User: The target is a DUF7213 domain-containing protein from Terapinvirus, and the binder is an antibody Fv. Where do they meet?

Target: MSSLEEREKAAYEKLHEVVTELTAIRDEMYPLDSSDEAEVPTCWVLCVGYESMPNGQHPGLDGSVTIFPRDGRQPGWKTSGLLGECLSHMEGERE

Starting antibody: VH: QVQLVQSGAEVKKPGASVKVSCKAFGYTSTFSASHWVRQAPGQGLEWVGWIFPAFGWTNYAQKFQGRVTMTRDTSISTAYMELSRLRSDDTAVYYCARPPGFFTNRIIWGQGTMVTVSS VL: DIQMTQSPSSVSASVGDRVTIACRASESVGYDLNWYQQRPGKAPQLLIYAASIRASGVPSRFSGSGSGTDFTLTINSLQPEDFATYYCQQEFDDASTFGGGTKLEIK

Folding the sequences together gives this model.
Amino acid sequence: MSSLEEREKAAYEKLHEVVTELTAIRDEMYPLDSSDEAEVPTCWVLCVGYESMPNGQHPGLDGSVTIFPRDGRQPGWKTSGLLGECLSHMEGERE
Amino acid sequence: QVQLVQSGAEVKKPGASVKVSCKAFGYTSTFSASHWVRQAPGQGLEWVGWIFPAFGWTNYAQKFQGRVTMTRDTSISTAYMELSRLRSDDTAVYYCARPPGFFTNRIIWGQGTMVTVSS
Amino acid sequence: DIQMTQSPSSVSASVGDRVTIACRASESVGYDLNWYQQRPGKAPQLLIYAASIRASGVPSRFSGSGSGTDFTLTINSLQPEDFATYYCQQEFDDASTFGGGTKLEIK
Repeated sequence: MSSLEEREKAAYEKLHEVVTELTAIRDEMYPLDSSDEAEVPTCWVLCVGYESMPNGQHPGLDGSVTIFPRDGRQPGWKTSGLLGECLSHMEGERE
Repeated sequence: QVQLVQSGAEVKKPGASVKVSCKAFGYTSTFSASHWVRQAPGQGLEWVGWIFPAFGWTNYAQKFQGRVTMTRDTSISTAYMELSRLRSDDTAVYYCARPPGFFTNRIIWGQGTMVTVSS
Repeated sequence: DIQMTQSPSSVSASVGDRVTIACRASESVGYDLNWYQQRPGKAPQLLIYAASIRASGVPSRFSGSGSGTDFTLTINSLQPEDFATYYCQQEFDDASTFGGGTKLEIK
């Protein structure tokens, strides 16, 4: 039970609060037909792209991606499934 | 109309291996995992593992690590579970279970496959 | 792997009663807790997911509550068709686990 683990847990809790608020905003924009069919965020992932700037030699040529699944421990099949569905959704919008 | 159909019952001797198949019909999403769950006669449910068919990624319960292998053949929408070095306490009904899509409030179960390991 | 402990292992109740079943996780699983119903000779069926959300088609007499390590399934106004075994399951980890089950006997 390290201080770093406690900080990580707190960070994920804040992120969950943001996801909840964005969901509430979405629901106000697009109200459901019935309140007993309310949707709740049960799965999410934060994807962050980083650019390497260790010595400025080639800014923007090095980079990495980090995936922060919900609570740091969301099962891999949920994270992978969500990302696959998101990509498919984006393809549908381009048409 | 969405369903999972499993291979037939198997009778095996201790030390042998068994491979159970699970074919999916009517699925509209390729981004859902197949889970395997077993139940010994008169006992509770025991999770064995999952396979994510798009990439063939797997995760197994610690108890089965080293004895179970899950594979798939996406061309025929079929997942497989192979359990090796069988023991009498592996006698159980083996279920596959798969959500119809990633975002699901339901789970589809196969009919179950009885595997009997007789000593 | 996270251990899930259910209590009681069995319960007898009458039609119309309120029944509660408890599930405790060996470490926090947040809200990643499912409840299943299994009737004799049948595959399990999902009742509750995300600790408190009823699966499609599940009667409102079933409700789930809790978070972290302590969870409860409640059946209000027990019906004859509710005779079954109930299992909790955590899906917090890549390696999921089930509770030992609670057999509900209607008398």

Model: The site spans a target loop carrying R70, D71 and R73, a helix from G76 to E85, and a stretch around V40. Numbering is sequential along each chain. All structures and outcomes here are computed, with no experimental support.

User: True or false: heavy-chain F31K+H35Y+F102D binds less tightly than the starting antibody.

Model: True, predicted binding is far weaker. Originally, heavy-chain F31 and F102 lie against target G81 and E85, and heavy-chain H35 meets target W77. The variant has no reliable pose, but replacing two rings with charges plausibly spoils packing along the helix.

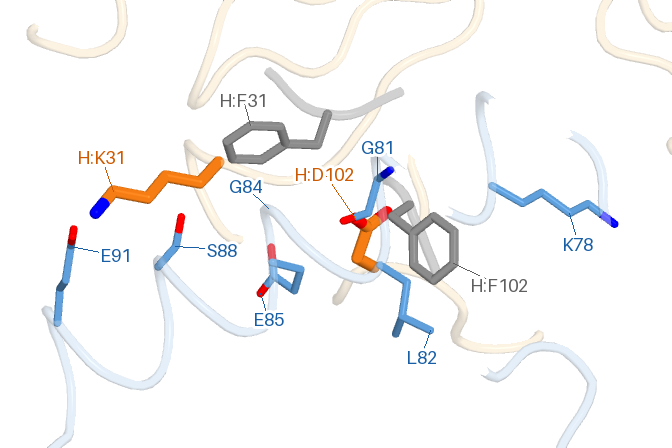
Heavy-chain F102D and F31K near target G81 and E85, with old side chains gray, new ones orange and target residues blue. Each close-up shows one of several predicted models, with close polar atoms joined by dashes; the description keeps to bonds found in a majority of the models.

User: Does heavy-chain T28V+F52V+W57L+P99Q make a better or worse binder?

Model: A better one, as modelled, and it becomes the parent sequence for further substitutions. Heavy-chain V52 keeps the old ring's contacts with target W77 and S80, while heavy-chain L57 leaves S80. Light-chain D32 gains a salt bridge to target K78. Smaller side chains may let the antibody settle differently, though no substitution is isolated.

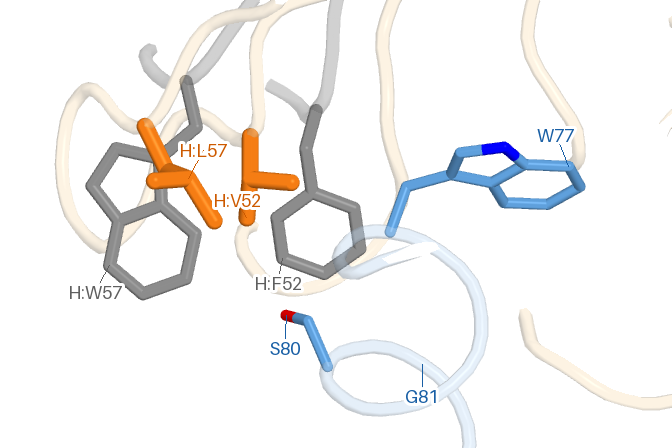
Heavy-chain F52V and W57L near target W77, S80 and G81.

User: Does heavy-chain F31N with light-chain F92Y+A95S leave binding intact?

Model: Yes, predicted binding is essentially untouched, and the parent sequence stays. Heavy-chain N31 trades a backbone hydrogen bond to target S80 for a hydrogen bond to E85. Light-chain Y92 adds contact with target D71, without evident net benefit.

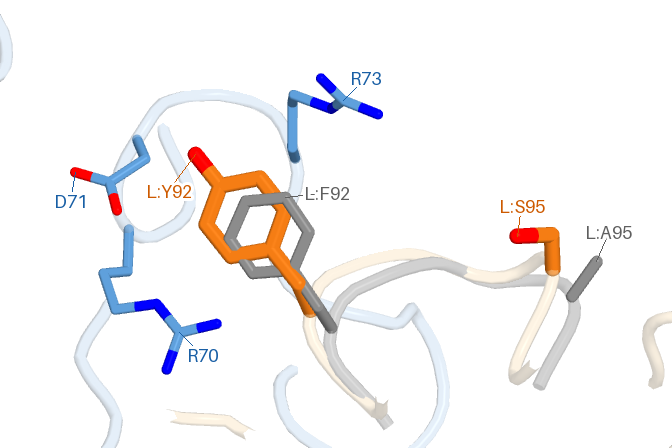
Light-chain F92Y and A95S with target R70, D71 and R73.

User: Is light-chain E91M+D93E+D94Y a gain-of-affinity variant?

Model: No, predicted affinity falls sharply. In the parent sequence, these CDR-L3 acids engage target R73, G76, W77 and K78. Removing two charges beside basic residues may hurt, but no dependable pose confirms this.

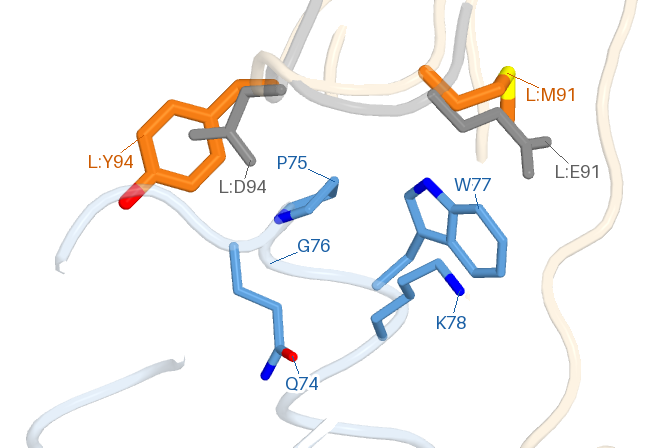
Light-chain E91M and D94Y near target G76, W77 and K78.

User: Could heavy-chain F31L+W50H with light-chain D93W give a tighter hold?

Model: No, a far looser hold is predicted. Heavy-chain W50 normally covers target G76 and W77, and histidine offers less surface. Light-chain W93 cannot keep the salt bridge to target R73. With the pose uncertain, either explanation is tentative.

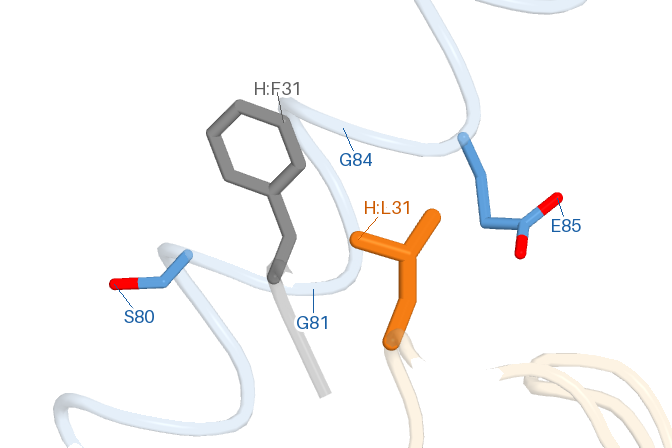
Heavy-chain F31L near target S80 and G84.

User: True or false: heavy-chain F102Y with light-chain E91Q+D93S weakens binding.

Model: False; predicted binding is roughly equal, so the parent sequence stands. Heavy-chain Y102 preserves ring contacts with target C43, G81, L82 and E85. Light-chain S93 gives up the salt bridge to target R73, suggesting that bridge is dispensable.

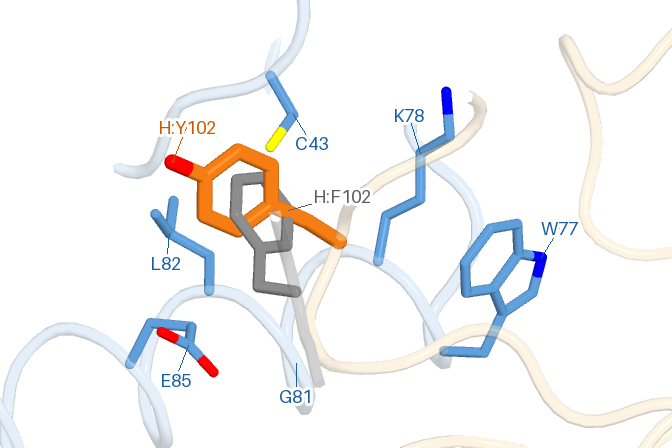
Heavy-chain F102Y among target C43, G81, L82 and E85.

User: Is heavy-chain F31N+A33L+H35F+F103K a better or worse binder?

Model: Worse, by prediction. Heavy-chain L33 still meets target W77, but heavy-chain F35 loses that contact. Heavy-chain K103 only grazes target E85, where phenylalanine packed, so an opposite charge seems a poor replacement for the ring.

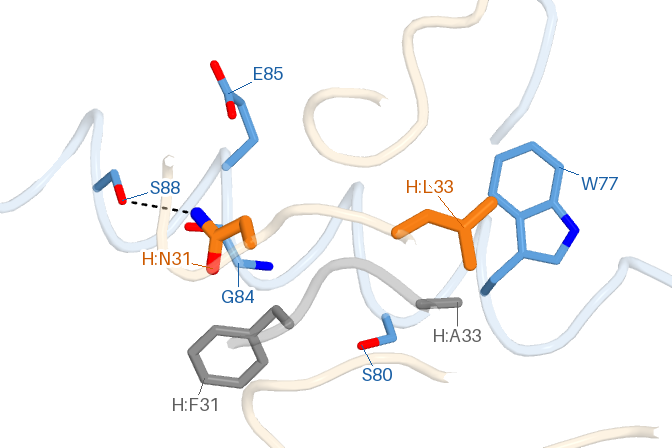
Heavy-chain F31N and A33L near target W77 and G84.

User: Does binding survive heavy-chain F31N+S34V+F55N with light-chain F92Y?

Model: Yes, predicted binding improves, making this the parent sequence. Heavy-chain N31 hydrogen-bonds to target E85, and heavy-chain N55 to target S80, which phenylalanine only brushed. Light-chain Y92 reaches target D71. Since F31N and F92Y also occur in a neutral variant, the S80 bond may make the difference, although heavy-chain V34 could act indirectly.

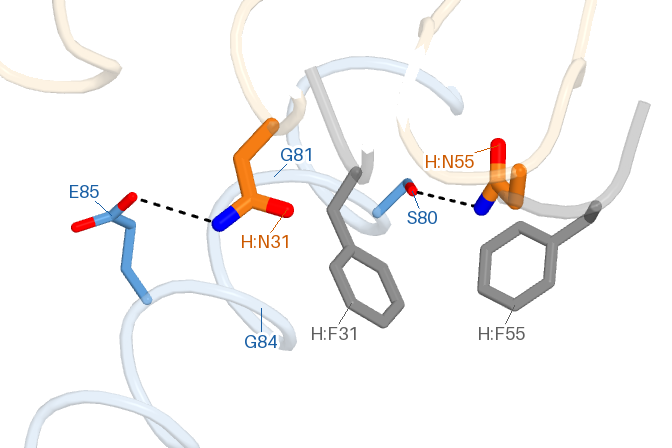
Heavy-chain F31N and F55N near target S80 and E85.

User: Does heavy-chain V52L with light-chain V29I+I53L+E91D raise affinity?

Model: No, computed affinity is about unchanged, and the parent sequence stays. Light-chain D91 forms a salt bridge with target K78, but heavy-chain L52 shifts from target W77 to S80, and heavy-chain N55 loses its hydrogen bond. These effects may cancel.

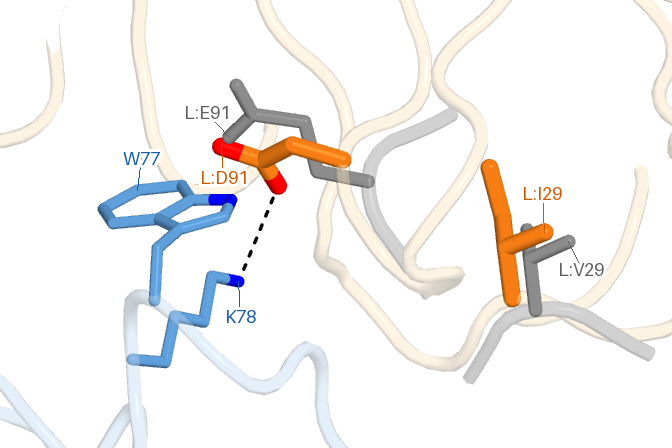
Light-chain E91D and V29I with target W77 and K78.

User: Could heavy-chain V52F+L57Y with light-chain Y92D tighten the hold?

Model: No, the modelled hold is looser. Light-chain D92 pairs with target R70 and R73 but abandons D71, and light-chain D93 loses its bridge. Heavy-chain Y57 leaves target G76, and the returning bulk may explain why heavy-chain N55 releases target S80.

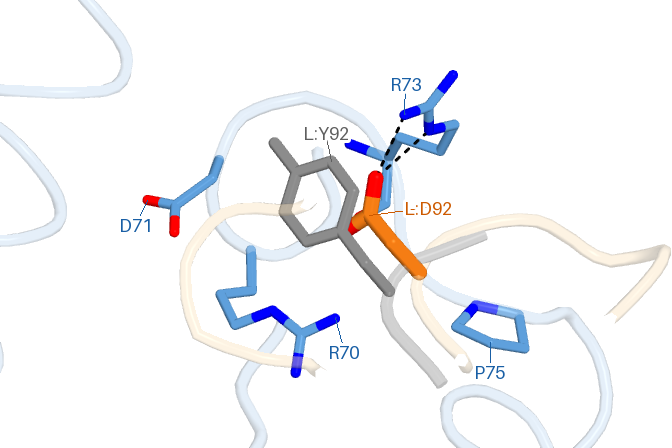
Light-chain Y92D near target R70, D71 and R73.

User: True or false: heavy-chain W50Y+N55G+F103V with light-chain E91G binds less tightly.

Model: True, according to the prediction. Heavy-chain Y50 retains target W77 but loses G76, while heavy-chain G55 and V103 no longer reach target S80 and E85. Light-chain G91 leaves target W77. All four side chains shrink, probably sacrificing too much contact.

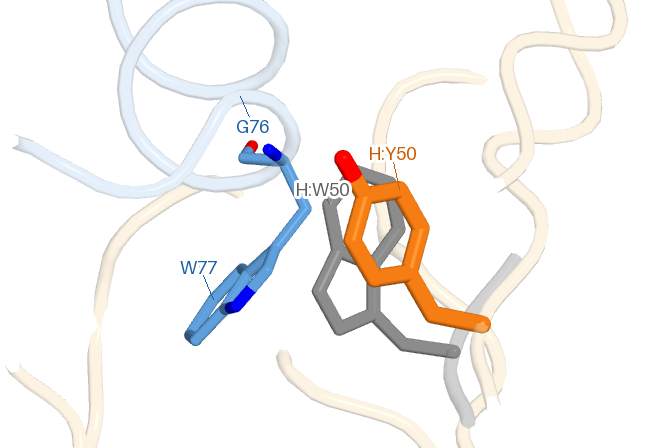
Heavy-chain W50Y beside target G76 and W77.

User: Is the binder better or worse with heavy-chain S29R+N31G and light-chain E27D+D32K?

Model: Far worse, as computed. Light-chain D32 bridges target R70 and K78; lysine puts a positive charge beside both, making repulsion a likely cause. Light-chain D27 also loses the bridge to target R73. A new one between heavy-chain R29 and target E85 does not compensate.

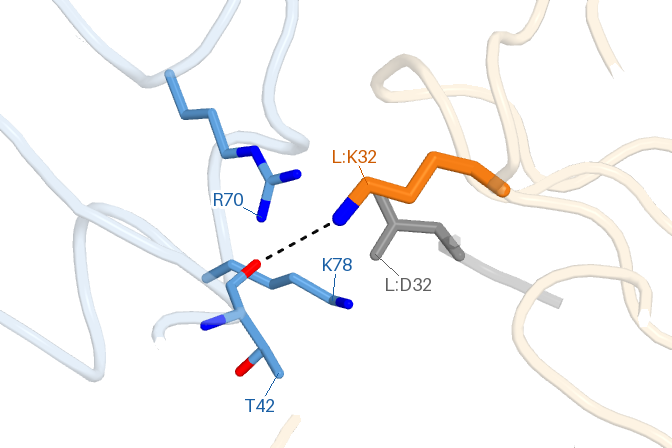
Light-chain D32K near target T42, R70 and K78.

User: Does heavy-chain N31S+F103K with light-chain E91K+Y92F preserve binding?

Model: No, predicted binding is badly impaired. Both heavy-chain positions lose target E85, and light-chain F92, lacking the hydroxyl, loses target D71. Light-chain K91 still touches target W77, but its charge may suit neighbouring K78 poorly.

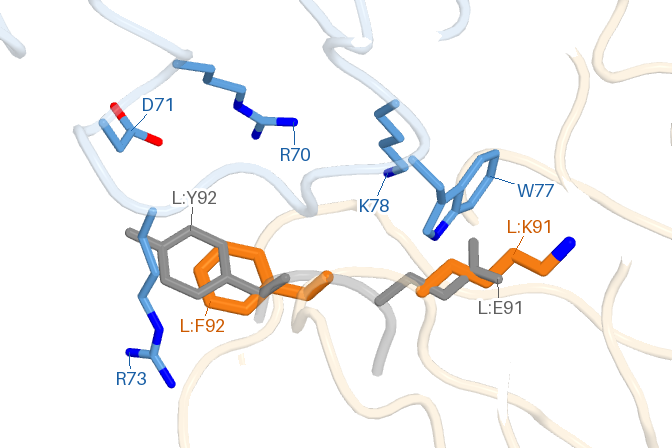
Light-chain Y92F and E91K near target D71, R73, W77 and K78.

User: Does heavy-chain T30L+I107V with light-chain V29I+E91D gain affinity?

Model: No, expected affinity is similar, and the parent sequence remains. Of these positions, only light-chain 91 steadily touches the target, exchanging W77 packing for a K78 salt bridge in what looks like an even trade.

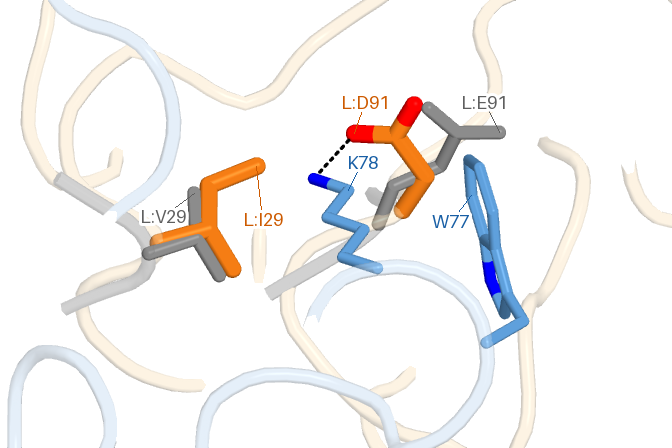
Light-chain E91D and V29I with target W77 and K78.

User: Could light-chain G30S+S52A+D93T strengthen the hold?

Model: Yes, a tighter hold is predicted, and this becomes the parent sequence. Light-chain S30, with a hydroxyl glycine lacks, hydrogen-bonds to target R70. Light-chain Y31 also gains contact with that arginine, and light-chain Y92 hydrogen-bonds to target D71. Together these apparently outweigh the bridge to target R73 lost through D93T. Light-chain A52 makes no lasting contact.

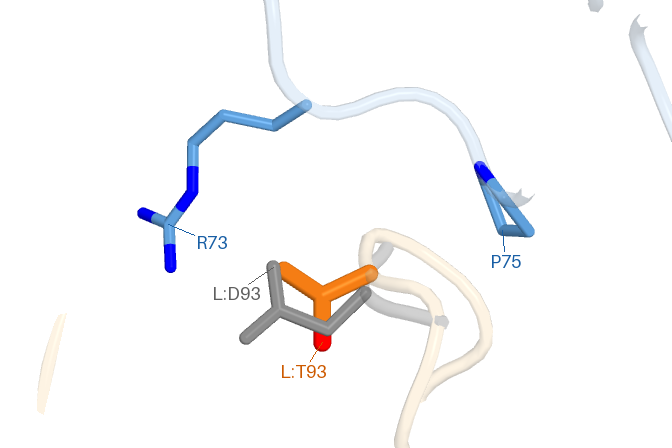
Light-chain D93T near target R73 and P75.

User: True or false: heavy-chain V52S+L57H with light-chain E27Y+D94T loosens binding.

Model: True, modelled binding is weaker. The more polar heavy-chain residues largely withdraw from target W77 and G76. Light-chain Y27 loses the salt bridge to target R73, and light-chain T94 the hydrogen bond to the target G76 backbone. Any of these could contribute.

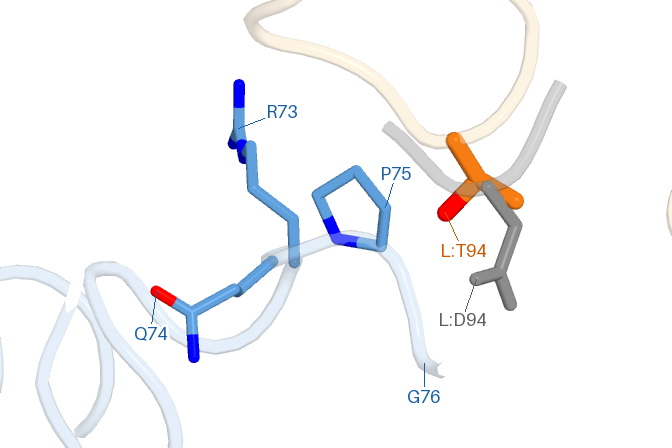
Light-chain D94T near target R73, P75 and G76.

User: Does heavy-chain N31S with light-chain E27F+D32Q+D94T make the binder better or worse?

Model: Much worse, in the prediction. Light-chain Q32 still hydrogen-bonds to target R70 and K78, but a neutral amide probably cannot match the salt bridges. The other substitutions remove bonds to target E85, R73 and G76, so the cause may be shared.

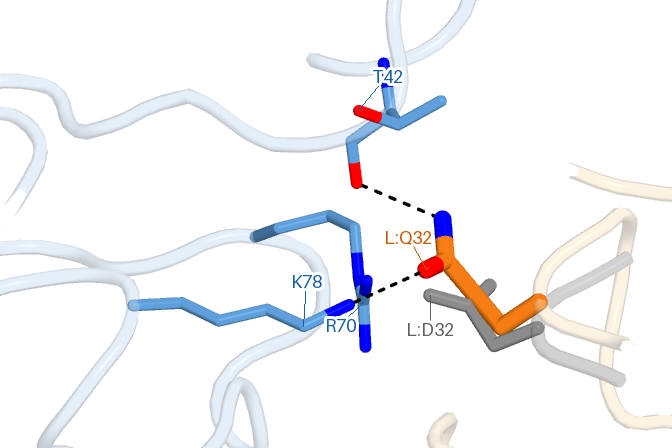
Light-chain D32Q near target T42, R70 and K78.

User: Is binding intact after heavy-chain N31R+A33D+F103Y with light-chain T93R?

Model: No, predicted binding drops steeply. Light-chain R93 brings positive charge beside target R73, which loses its bridge to light-chain E27. Heavy-chain D33 sets a charge against target W77, probably at a desolvation cost, and heavy-chain R31 bonds to target S88 instead of E85.

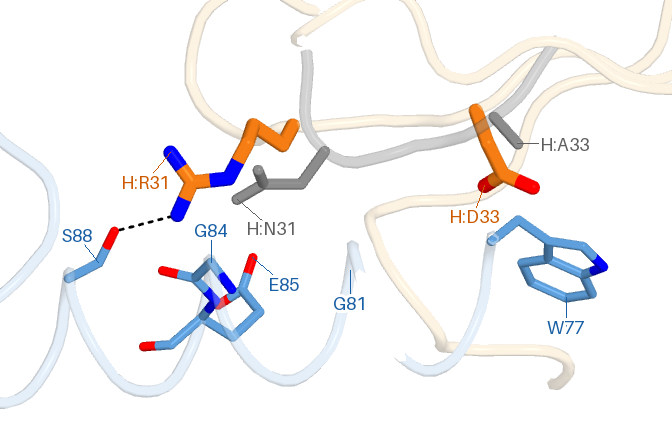
Heavy-chain N31R and A33D near target W77, E85 and S88.

User: Which design comes out best?

Model: The one carrying heavy-chain T28V+F31N+S34V+F52V+F55N+W57L+P99Q and light-chain G30S+S52A+F92Y+D93T. It is predicted to bind far better than the start, with moderate confidence in its interface.

Final sequence: VH: QVQLVQSGAEVKKPGASVKVSCKAFGYVSTNSAVHWVRQAPGQGLEWVGWIVPANGLTNYAQKFQGRVTMTRDTSISTAYMELSRLRSDDTAVYYCARQPGFFTNRIIWGQGTMVTVSS VL: DIQMTQSPSSVSASVGDRVTIACRASESVSYDLNWYQQRPGKAPQLLIYAAAIRASGVPSRFSGSGSGTDFTLTINSLQPEDFATYYCQQEYTDASTFGGGTKLEIK

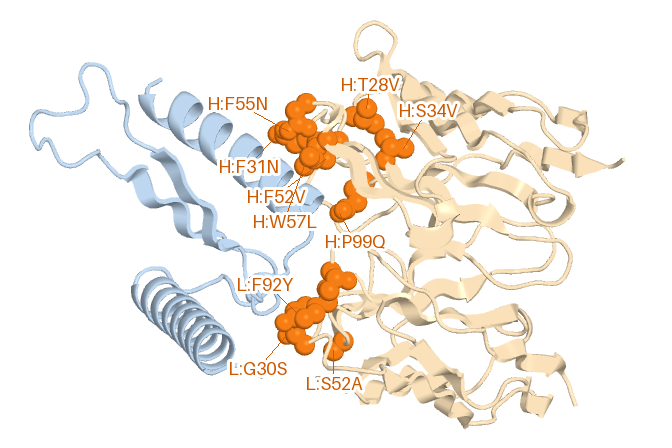
The whole final complex, with the target pale blue, the binder pale orange and substituted side chains as orange spheres.

User: What does this target want from a binder?

Model: Along the target helix, the predictions favor an aromatic ring at heavy-chain 102, phenylalanine at 103, and heavy-chain A33, H35, W50 and a modest aliphatic residue at 52 around target W77. Heavy-chain N31 and N55 supply hydrogen bonds to target E85 and S80.

From the light chain, they favor acidic D32 and E27 facing target R70, K78 and R73, with S30, Y92 and D94 hydrogen-bonding to target R70, D71 and G76. Light-chain 91 tolerates aspartate or glutamine, and 93 a small polar residue.

Because substitutions come in groups, these preferences are inferences. The predictions argue against positive charge at light-chain 32, 91 or 93, charges at heavy-chain 33, 102 or 103, and large rings at both heavy-chain 52 and 57.